A binder for this site on the peptide synthetase Nrp from Nonomuraea faced a problem of mixed chemistry. Greasy side chains lay among acidic and basic ones, so covering the nonpolar surface also meant accommodating the charges around it.

Target sequence: MKAEYEKEADRTAALVEIWREVLSPQDLDENSDLFEAGGTSMQVLEIVGRVSEVMDVDVRLRQIFEHTTPKSLSVFLGASQLKSRR

Starting minibinder: SEIIDRYEYERDNTRRIITNERDGNNNTLTIEVFTDGRPVPKTEVTVTVGGETFTFPVDEDGDIVYDRAEMRRFMRRFREVRRALQ

The two are predicted to dock like this:
């Protein structure tokens, strides 16, 4: 994961931007569940690709289904980065 | 032009990825189902978006292992199709 995303707050803000980019509504925040915002399984795959590219981490599709908000995914990524992304 | 199958994850065991068969634009993707620690025996998943086909390997746990180049192609195409629908 790129050094600029080591802080949870920076990581969470970046994930909010990814949610907004993929799902389109601009009023999404760190607690916005991607499926409640209308995300489909195809958009979940898009989020996987964007997060992995932006933060240079190997995030898996199942991890997005398990951490459906920017905040929850941010917390997970912080915990897992030290252990090779699971 | 209807989404036949929307995201439908279940927390009954691990992860369940809903098949979105009919996107309103052209073709749909089909994603794996992971039940109770047993992945569906597949070696790849084929996703079709806007008449283009993308292939992602599936590992022995049934998780999609993306190729970044293929993921970029998918994301670019899917964003085009998704914007036309939304």
């Amino acid at each position: 994961m790129k050094a600029e995303y080591e802080k949870e707050a920076d990581r969470t803000a970046a994930l909010v931007e990814i949610w907004r980019e993929v799902l389109s509504p601009q009023d999404l925040d760190e607690n916005s569940d991607l499926f409640e915002a209308g995300g489909t399984s195809m958009q979940v795959l898009e989020i996987v690709g964007r997060v992995s590219e932006v933060m240079d981490v190997d995030v898996r599709l199942r991890q997005i289904f398990e951490h459906t908000t920017p905040k929850s995914l941010s917390v997970f990524l912080g915990a897992s980065q030290l252990k090779s992304r699971r | 032009s209807e989404i036949i199958d929307r995201y439908e994850y279940e927390r009954d065991n691990t992860r369940r990825i809903i098949t979105n068969e009919r996107d309103g634009n052209n073709n749909t993707l089909t994603i794996e189902v992971f039940t109770d620690g047993r992945p569906v025996p597949k070696t790849e998943v084929t996703v079709t978006v806007g008449g283009e086909t993308f292939t992602f390997p599936v590992d022995e746990d049934g998780d999609i292992v993306y190729d970044r180049a293929e993921m970029r192609r998918f994301m670019r195409r899917f964003r085009e199709v998704r914007r036309a629908l939304q």

All structures and binding effects here were computed, and would need experiments to confirm them. Every edit was made in the binder, on the best design so far, called the parent sequence.

## Design 1: positions 59 and 82

Against the parent sequence, Asp59 to Ala with Arg82 to Met lost heavily on predicted affinity. Asp59 had paired with target Arg60, while helical Arg82 had paired with target Glu46 and hydrogen-bonded to the Val22 backbone. Neither replacement could form a salt bridge, but no reliable pose emerged and neither edit could be blamed alone.

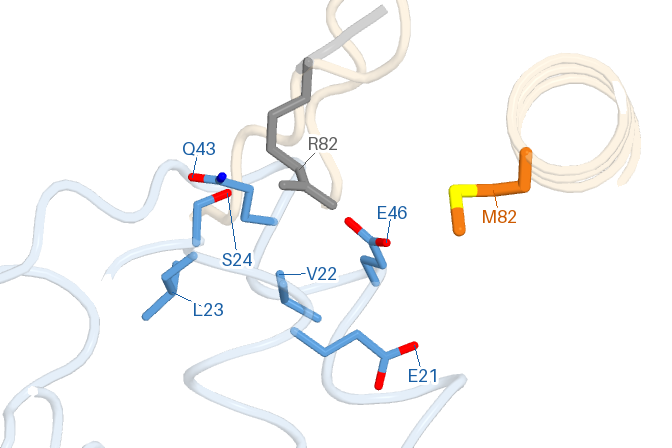
Arg82 to Met, overlaid on the parent pose near Val22 and Glu46, with the old side chain gray, the new orange and target residues blue. Here and below, any dashes link polar atoms that lie close in one sampled model; the text follows the consensus of the predictions, so the two can differ.

## Design 2: positions 15 and 18

With Arg15 to Tyr and Ile18 to Gln, the modelled interaction was preserved. Tyr15 gave up a salt bridge to target Glu66 but replaced a like-charge encounter with target Arg62 by packing, perhaps an even trade. Position 18 made no stable contact either way.

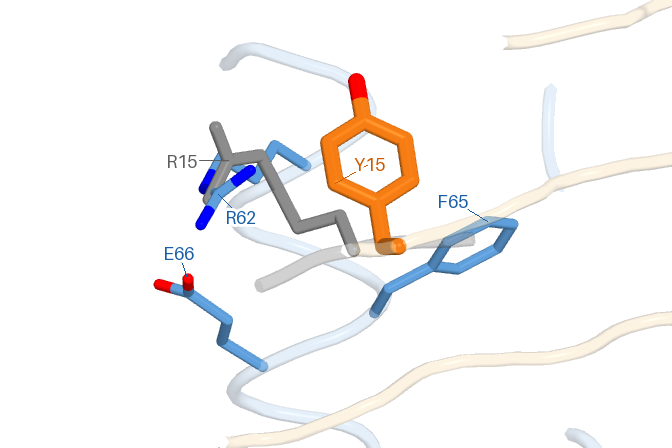
Arg15 to Tyr beside target Arg62, Phe65 and Glu66.

## Design 3: position 29

Owing to Leu29 to Asp, the predicted complex weakened sharply. This loop leucine had rested on target Met42. The variant's placement was uncertain, but a carboxylate is plausibly a poor partner for methionine.

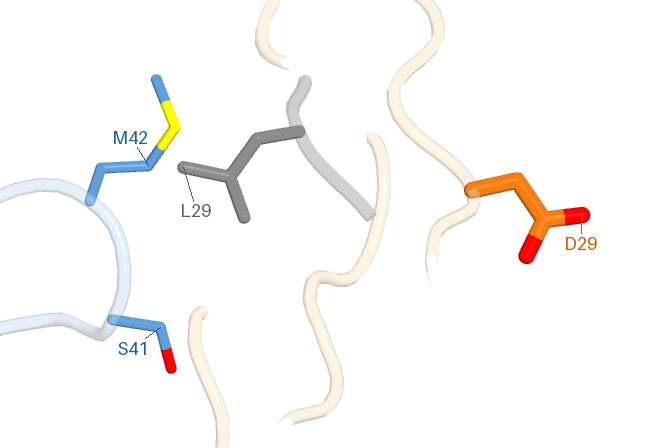
Leu29 to Asp, overlaid on the parent pose near target Ser41 and Met42.

## Design 4: position 71

The computed outcome of Met71 to Ser was negative for binding. From the binder's helix, methionine had covered target Leu45 and Gly49. Serine is short and polar, but without a dependable pose the cause stayed open.

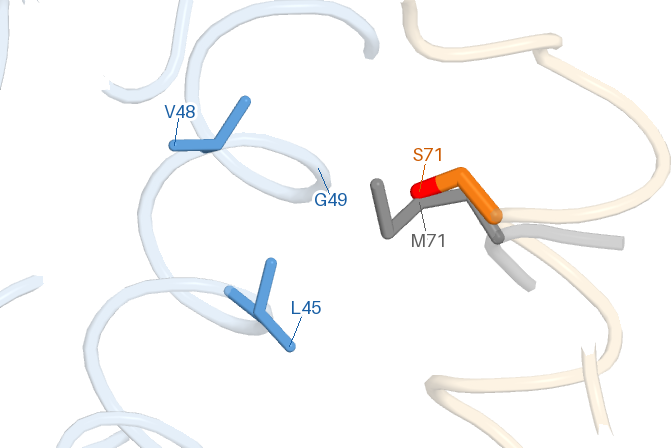
Met71 to Ser near target Leu45, Val48 and Gly49.

## Design 5: position 29

The model suggested that Leu29 to Phe left affinity lower than before. Leucine's contact with target Met42 gave way to an unresolved pose. Since a greasy ring also fared poorly, shape probably mattered here alongside hydrophobicity.

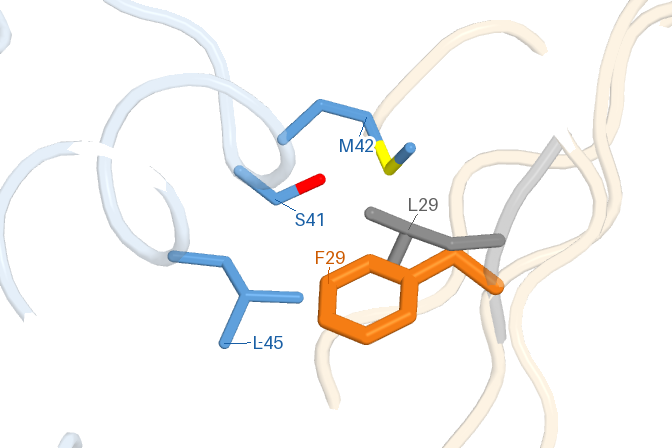
Leu29 to Phe near target Ser41, Met42 and Leu45.

## Design 6: positions 17 and 68

Ile17 to Val with Arg68 to Leu was predicted to make the binder less potent. Loop residue Ile17 had touched target Phe65, and helical Arg68 had bridged to target Asp56 and Asp58. Lost reach or lost charge could have been responsible, and the variant could not be placed with confidence.

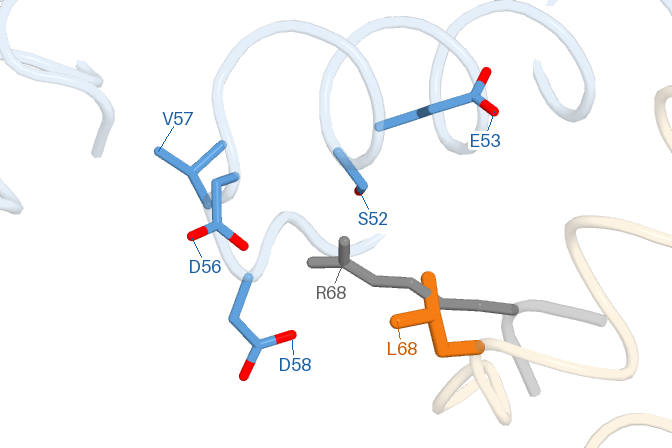
Arg68 to Leu near target Ser52, Asp56 and Asp58.

## Design 7: position 7

The Tyr7 to His variant won on predicted affinity and became the parent sequence. Tyrosine had packed on target Phe35 and Phe65. Histidine kept only Phe35, while binder Asn27 gained contact with target Met42. The smaller ring may have let the loops settle differently.

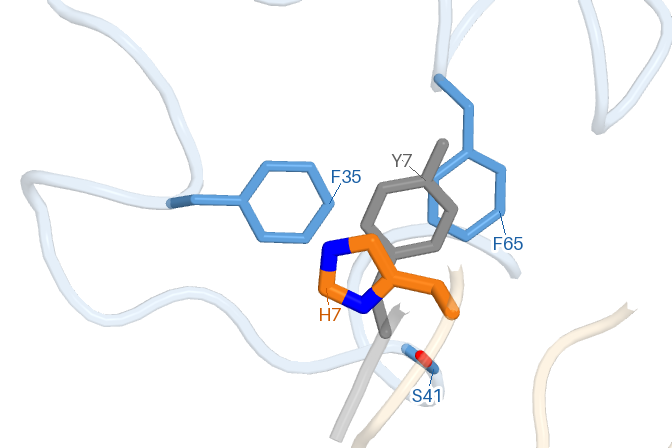
Tyr7 to His near target Phe35 and Phe65, with the old binder overlaid on the new pose.

## Design 8: position 61

In the Asp61 to Glu variant, the computed interaction held steady. Aspartate had only grazed target Arg62, whereas the longer glutamate formed a salt bridge. On a loop, the cost of shedding water may have offset that attraction.

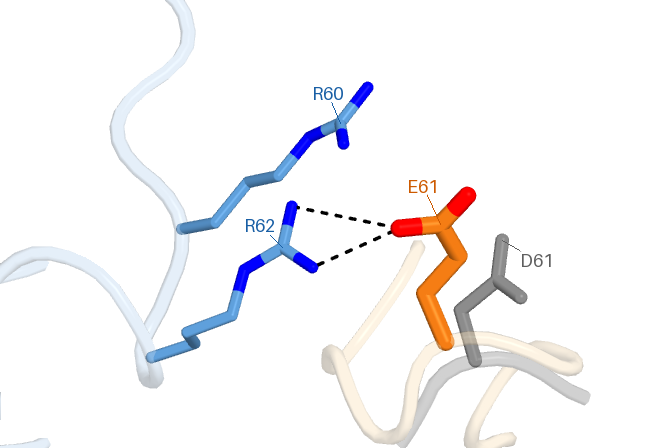
Asp61 to Glu beside target Arg60 and Arg62.

## Design 9: position 71

After Met71 to Gly, the predicted complex stayed about as strong. Methionine's packing on target Leu45 and Gly49 vanished, and some contacts elsewhere were lost, but binder Tyr66 reached Gly49 while binder Arg68 and Arg72 packed on target Glu53. Neighbors may have compensated. Why serine had fared worse, in an earlier parent, remained unclear.

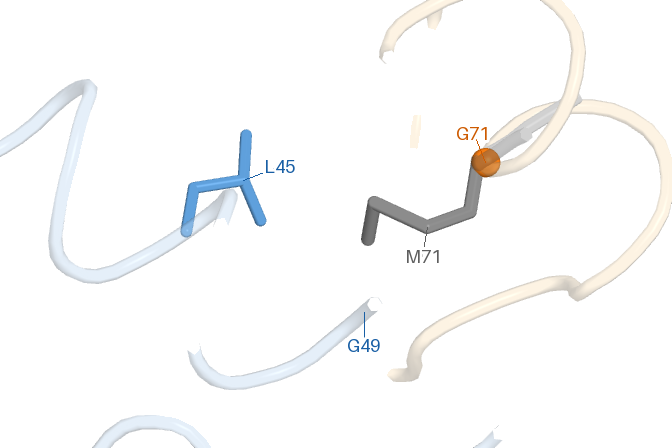
Met71 to Gly opposite target Leu45 and Gly49.

## Design 10: position 72

For Arg72 to Asn, the calculation came out negative for binding. The helical arginine had formed a salt bridge with target Glu53, which asparagine scarcely reached. Length and positive charge probably both helped.

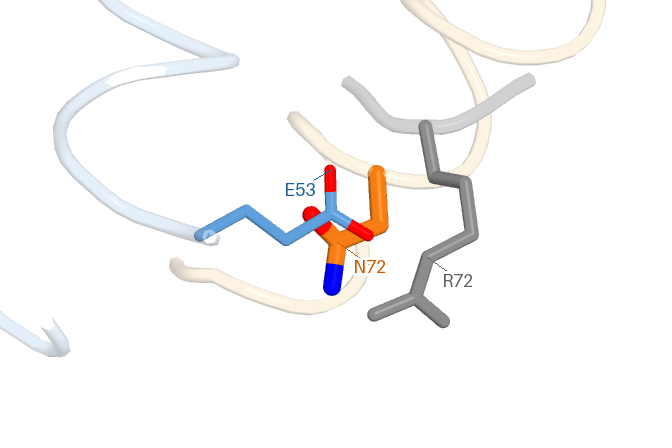
Arg72 to Asn opposite target Glu53.

## Design 11: position 82

The model left affinity where it was after Arg82 to Lys. Lysine kept the salt bridge to target Glu46, suggesting that either long cation could serve.

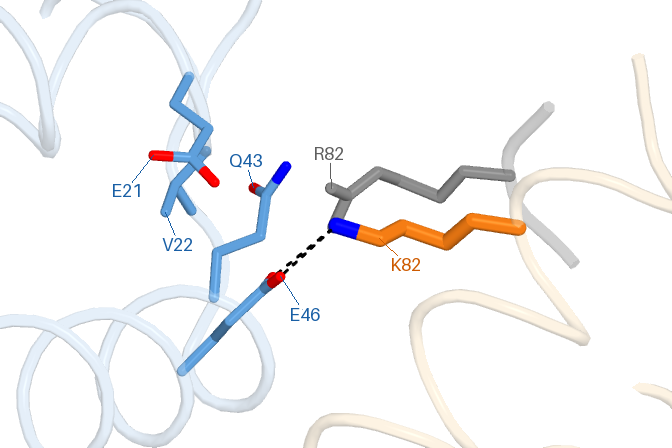
Arg82 to Lys near target Val22, Gln43 and Glu46.

## Design 12: position 75

Met75 to Val was expected to render the binder more potent, and was carried forward. Both side chains packed from the helix onto target Glu46, Gly49 and Arg50. Binder Arg68 gained packing on target Asp56, while binder Asn27 and Tyr66 lost their respective contacts with target Met42 and Ser52. Compact valine may have fitted better over glycine, which offers no side chain.

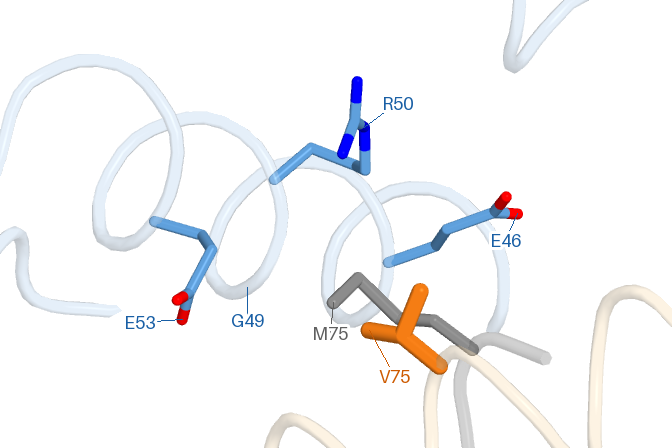
Met75 to Val against target Glu46, Gly49 and Arg50.

## Design 13: position 68

Against the parent sequence, Arg68 to Tyr tied on predicted affinity. Arginine had bridged to target Asp56 and Asp58 and hydrogen-bonded to nearby backbone. Tyrosine instead packed on target Glu53 and Arg85, hydrogen-bonding to the latter, and binder Tyr66 regained its bond to target Ser52. These contacts apparently made up for the charge pairs.

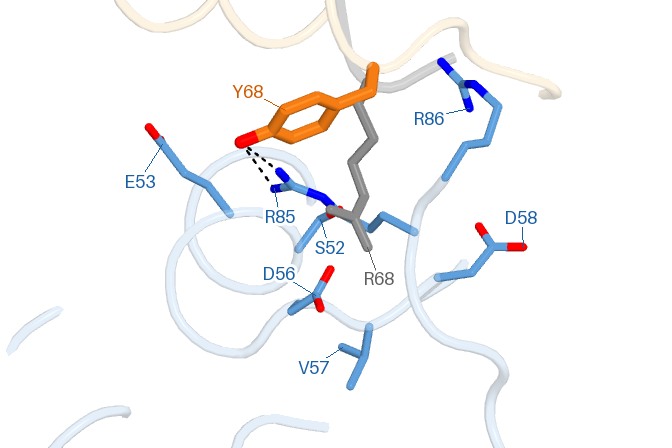
Arg68 to Tyr among target Glu53, Asp56, Asp58 and Arg85.

## Design 14: position 79

With Arg79 to Met, the modelled interaction was maintained. Helical Arg79 had paired with target Glu21 and Glu46 but also lain close to target Arg50. Methionine kept only the packing on Arg50, so lost attraction and relieved repulsion may have cancelled.

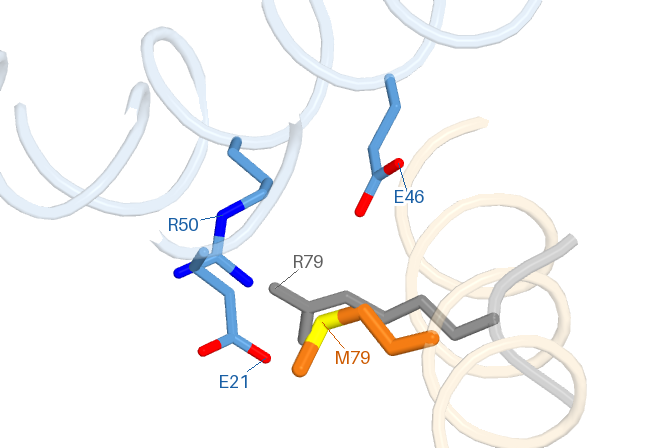
Arg79 to Met near target Glu21, Glu46 and Arg50.

## Design 15: position 56

Phe56 to Arg greatly weakened the predicted complex. Phenylalanine had reached from a strand to target Leu45, whereas arginine found no lasting partner. Binder Tyr66 and Arg68 also lost packing, suggesting that a charge at this greasy spot unsettled the surrounding interface.

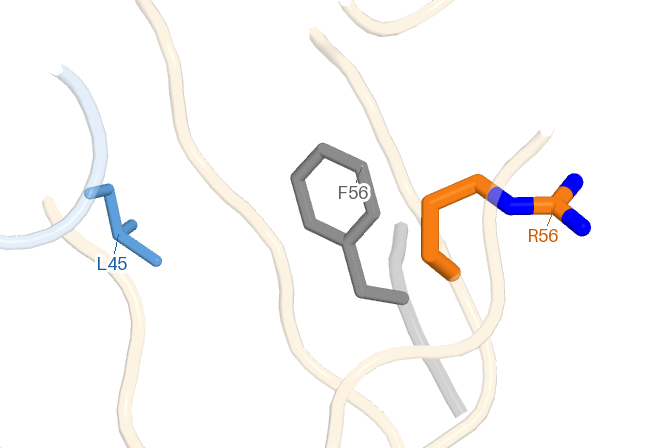
Phe56 to Arg near target Leu45.

## Design 16: positions 66 and 78

The computed outcome of Tyr66 to Met with Phe78 to Tyr was positive for binding, and both entered the parent sequence. Loop position 66 traded target Val48 and a backbone hydrogen bond to Val59 for packing on Asp58. Helical Tyr78 kept phenylalanine's contacts with target Met42, Gln43 and Glu46, where a hydroxyl might suit the polar edge. Other contacts came and went, and neither edit could take the credit alone.

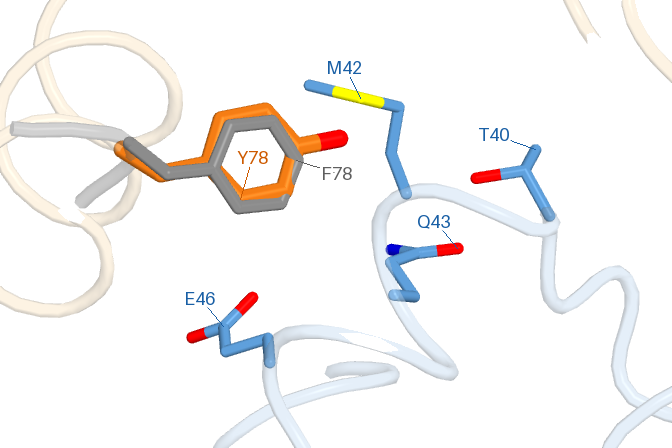
Phe78 to Tyr beside target Met42, Gln43 and Glu46.

## Design 17: position 27

The model suggested that Asn27 to Tyr left affinity unchanged. Both loop residues packed on target Met42, and with gains and losses elsewhere, the larger ring brought no evident advantage.

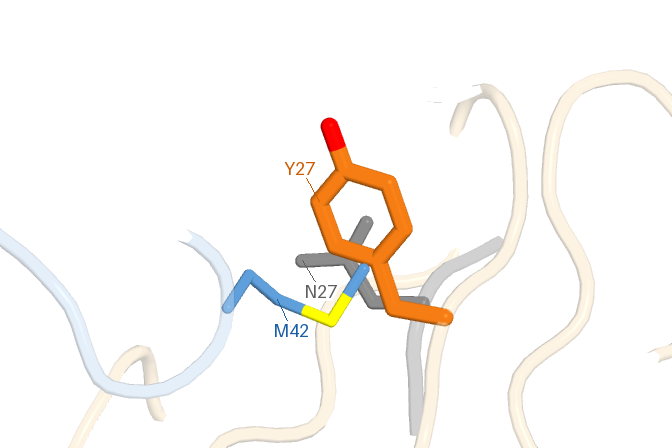
Asn27 to Tyr beside target Met42.

## Design 18: position 61

Asp61 to Glu, in the updated parent, was predicted to leave the binder equally potent. Aspartate had no persistent contact, and glutamate again reached target Arg62, again without clear benefit.

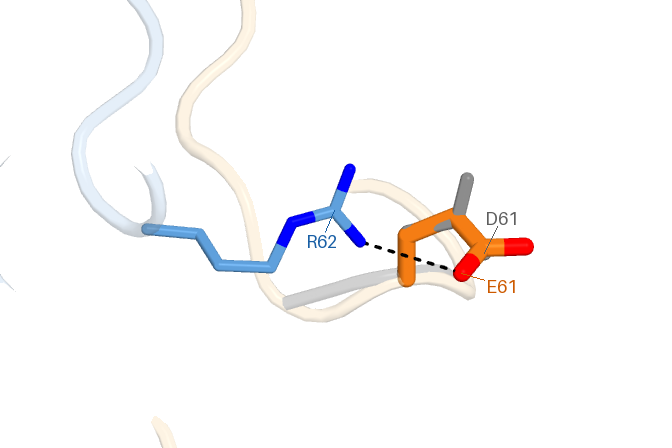
Asp61 to Glu beside target Arg62.

## Design 19: position 35

The Thr35 to Arg variant tied on predicted affinity. Neither loop residue engaged the target steadily. Elsewhere, binder Leu29 gained packing on target Met42 and binder Arg11 lost its salt bridge to target Glu66.

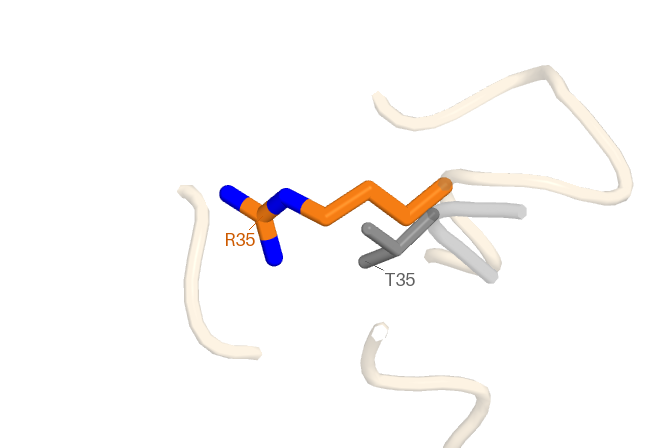
Thr35 to Arg, with no target residue close enough to be drawn.

## What this target wants from a binder

Design 16 was the best overall, carrying Tyr7 to His, Met75 to Val, Tyr66 to Met and Phe78 to Tyr. Its interface was modelled with confidence, and its predicted binding far exceeded that of the starting design.

Final sequence: SEIIDRHEYERDNTRRIITNERDGNNNTLTIEVFTDGRPVPKTEVTVTVGGETFTFPVDEDGDIVMDRAEMRRFVRRYREVRRALQ

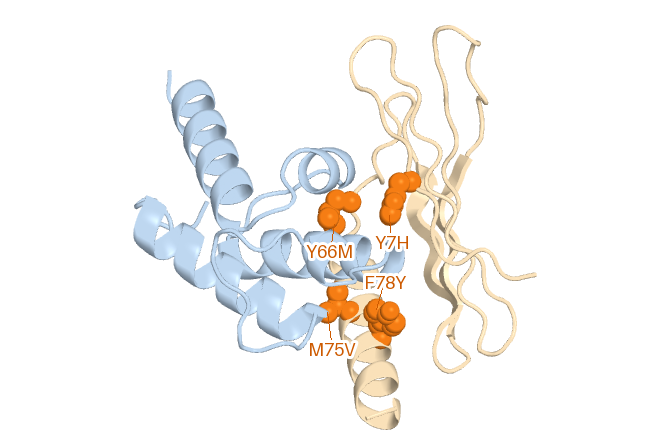
The final complex, with the target pale blue, the binder pale orange and changed side chains as orange spheres.

The predictions favored nonpolar cover for the target helix bearing Met42, Leu45 and Gly49, supplied by binder Val47, Met71, Phe74, compact Val75 and aromatic Tyr78. They preferred histidine to tyrosine at binder position 7, facing target Phe35 and Phe65. They also favored keeping binder Leu29 and Phe56, where charged replacements were especially costly and, at 29, an aromatic ring also hurt.

Around that patch, the predictions favored a long cation at binder position 72 for target Glu53, and accepted arginine or lysine at 82 for target Glu46. Other salt bridges were negotiable, since tyrosine served at binder position 68, methionine served at 79, and a new pair from 61 added little. The changes to avoid were those that put charge against the greasy patch or removed a contact with nothing to compensate.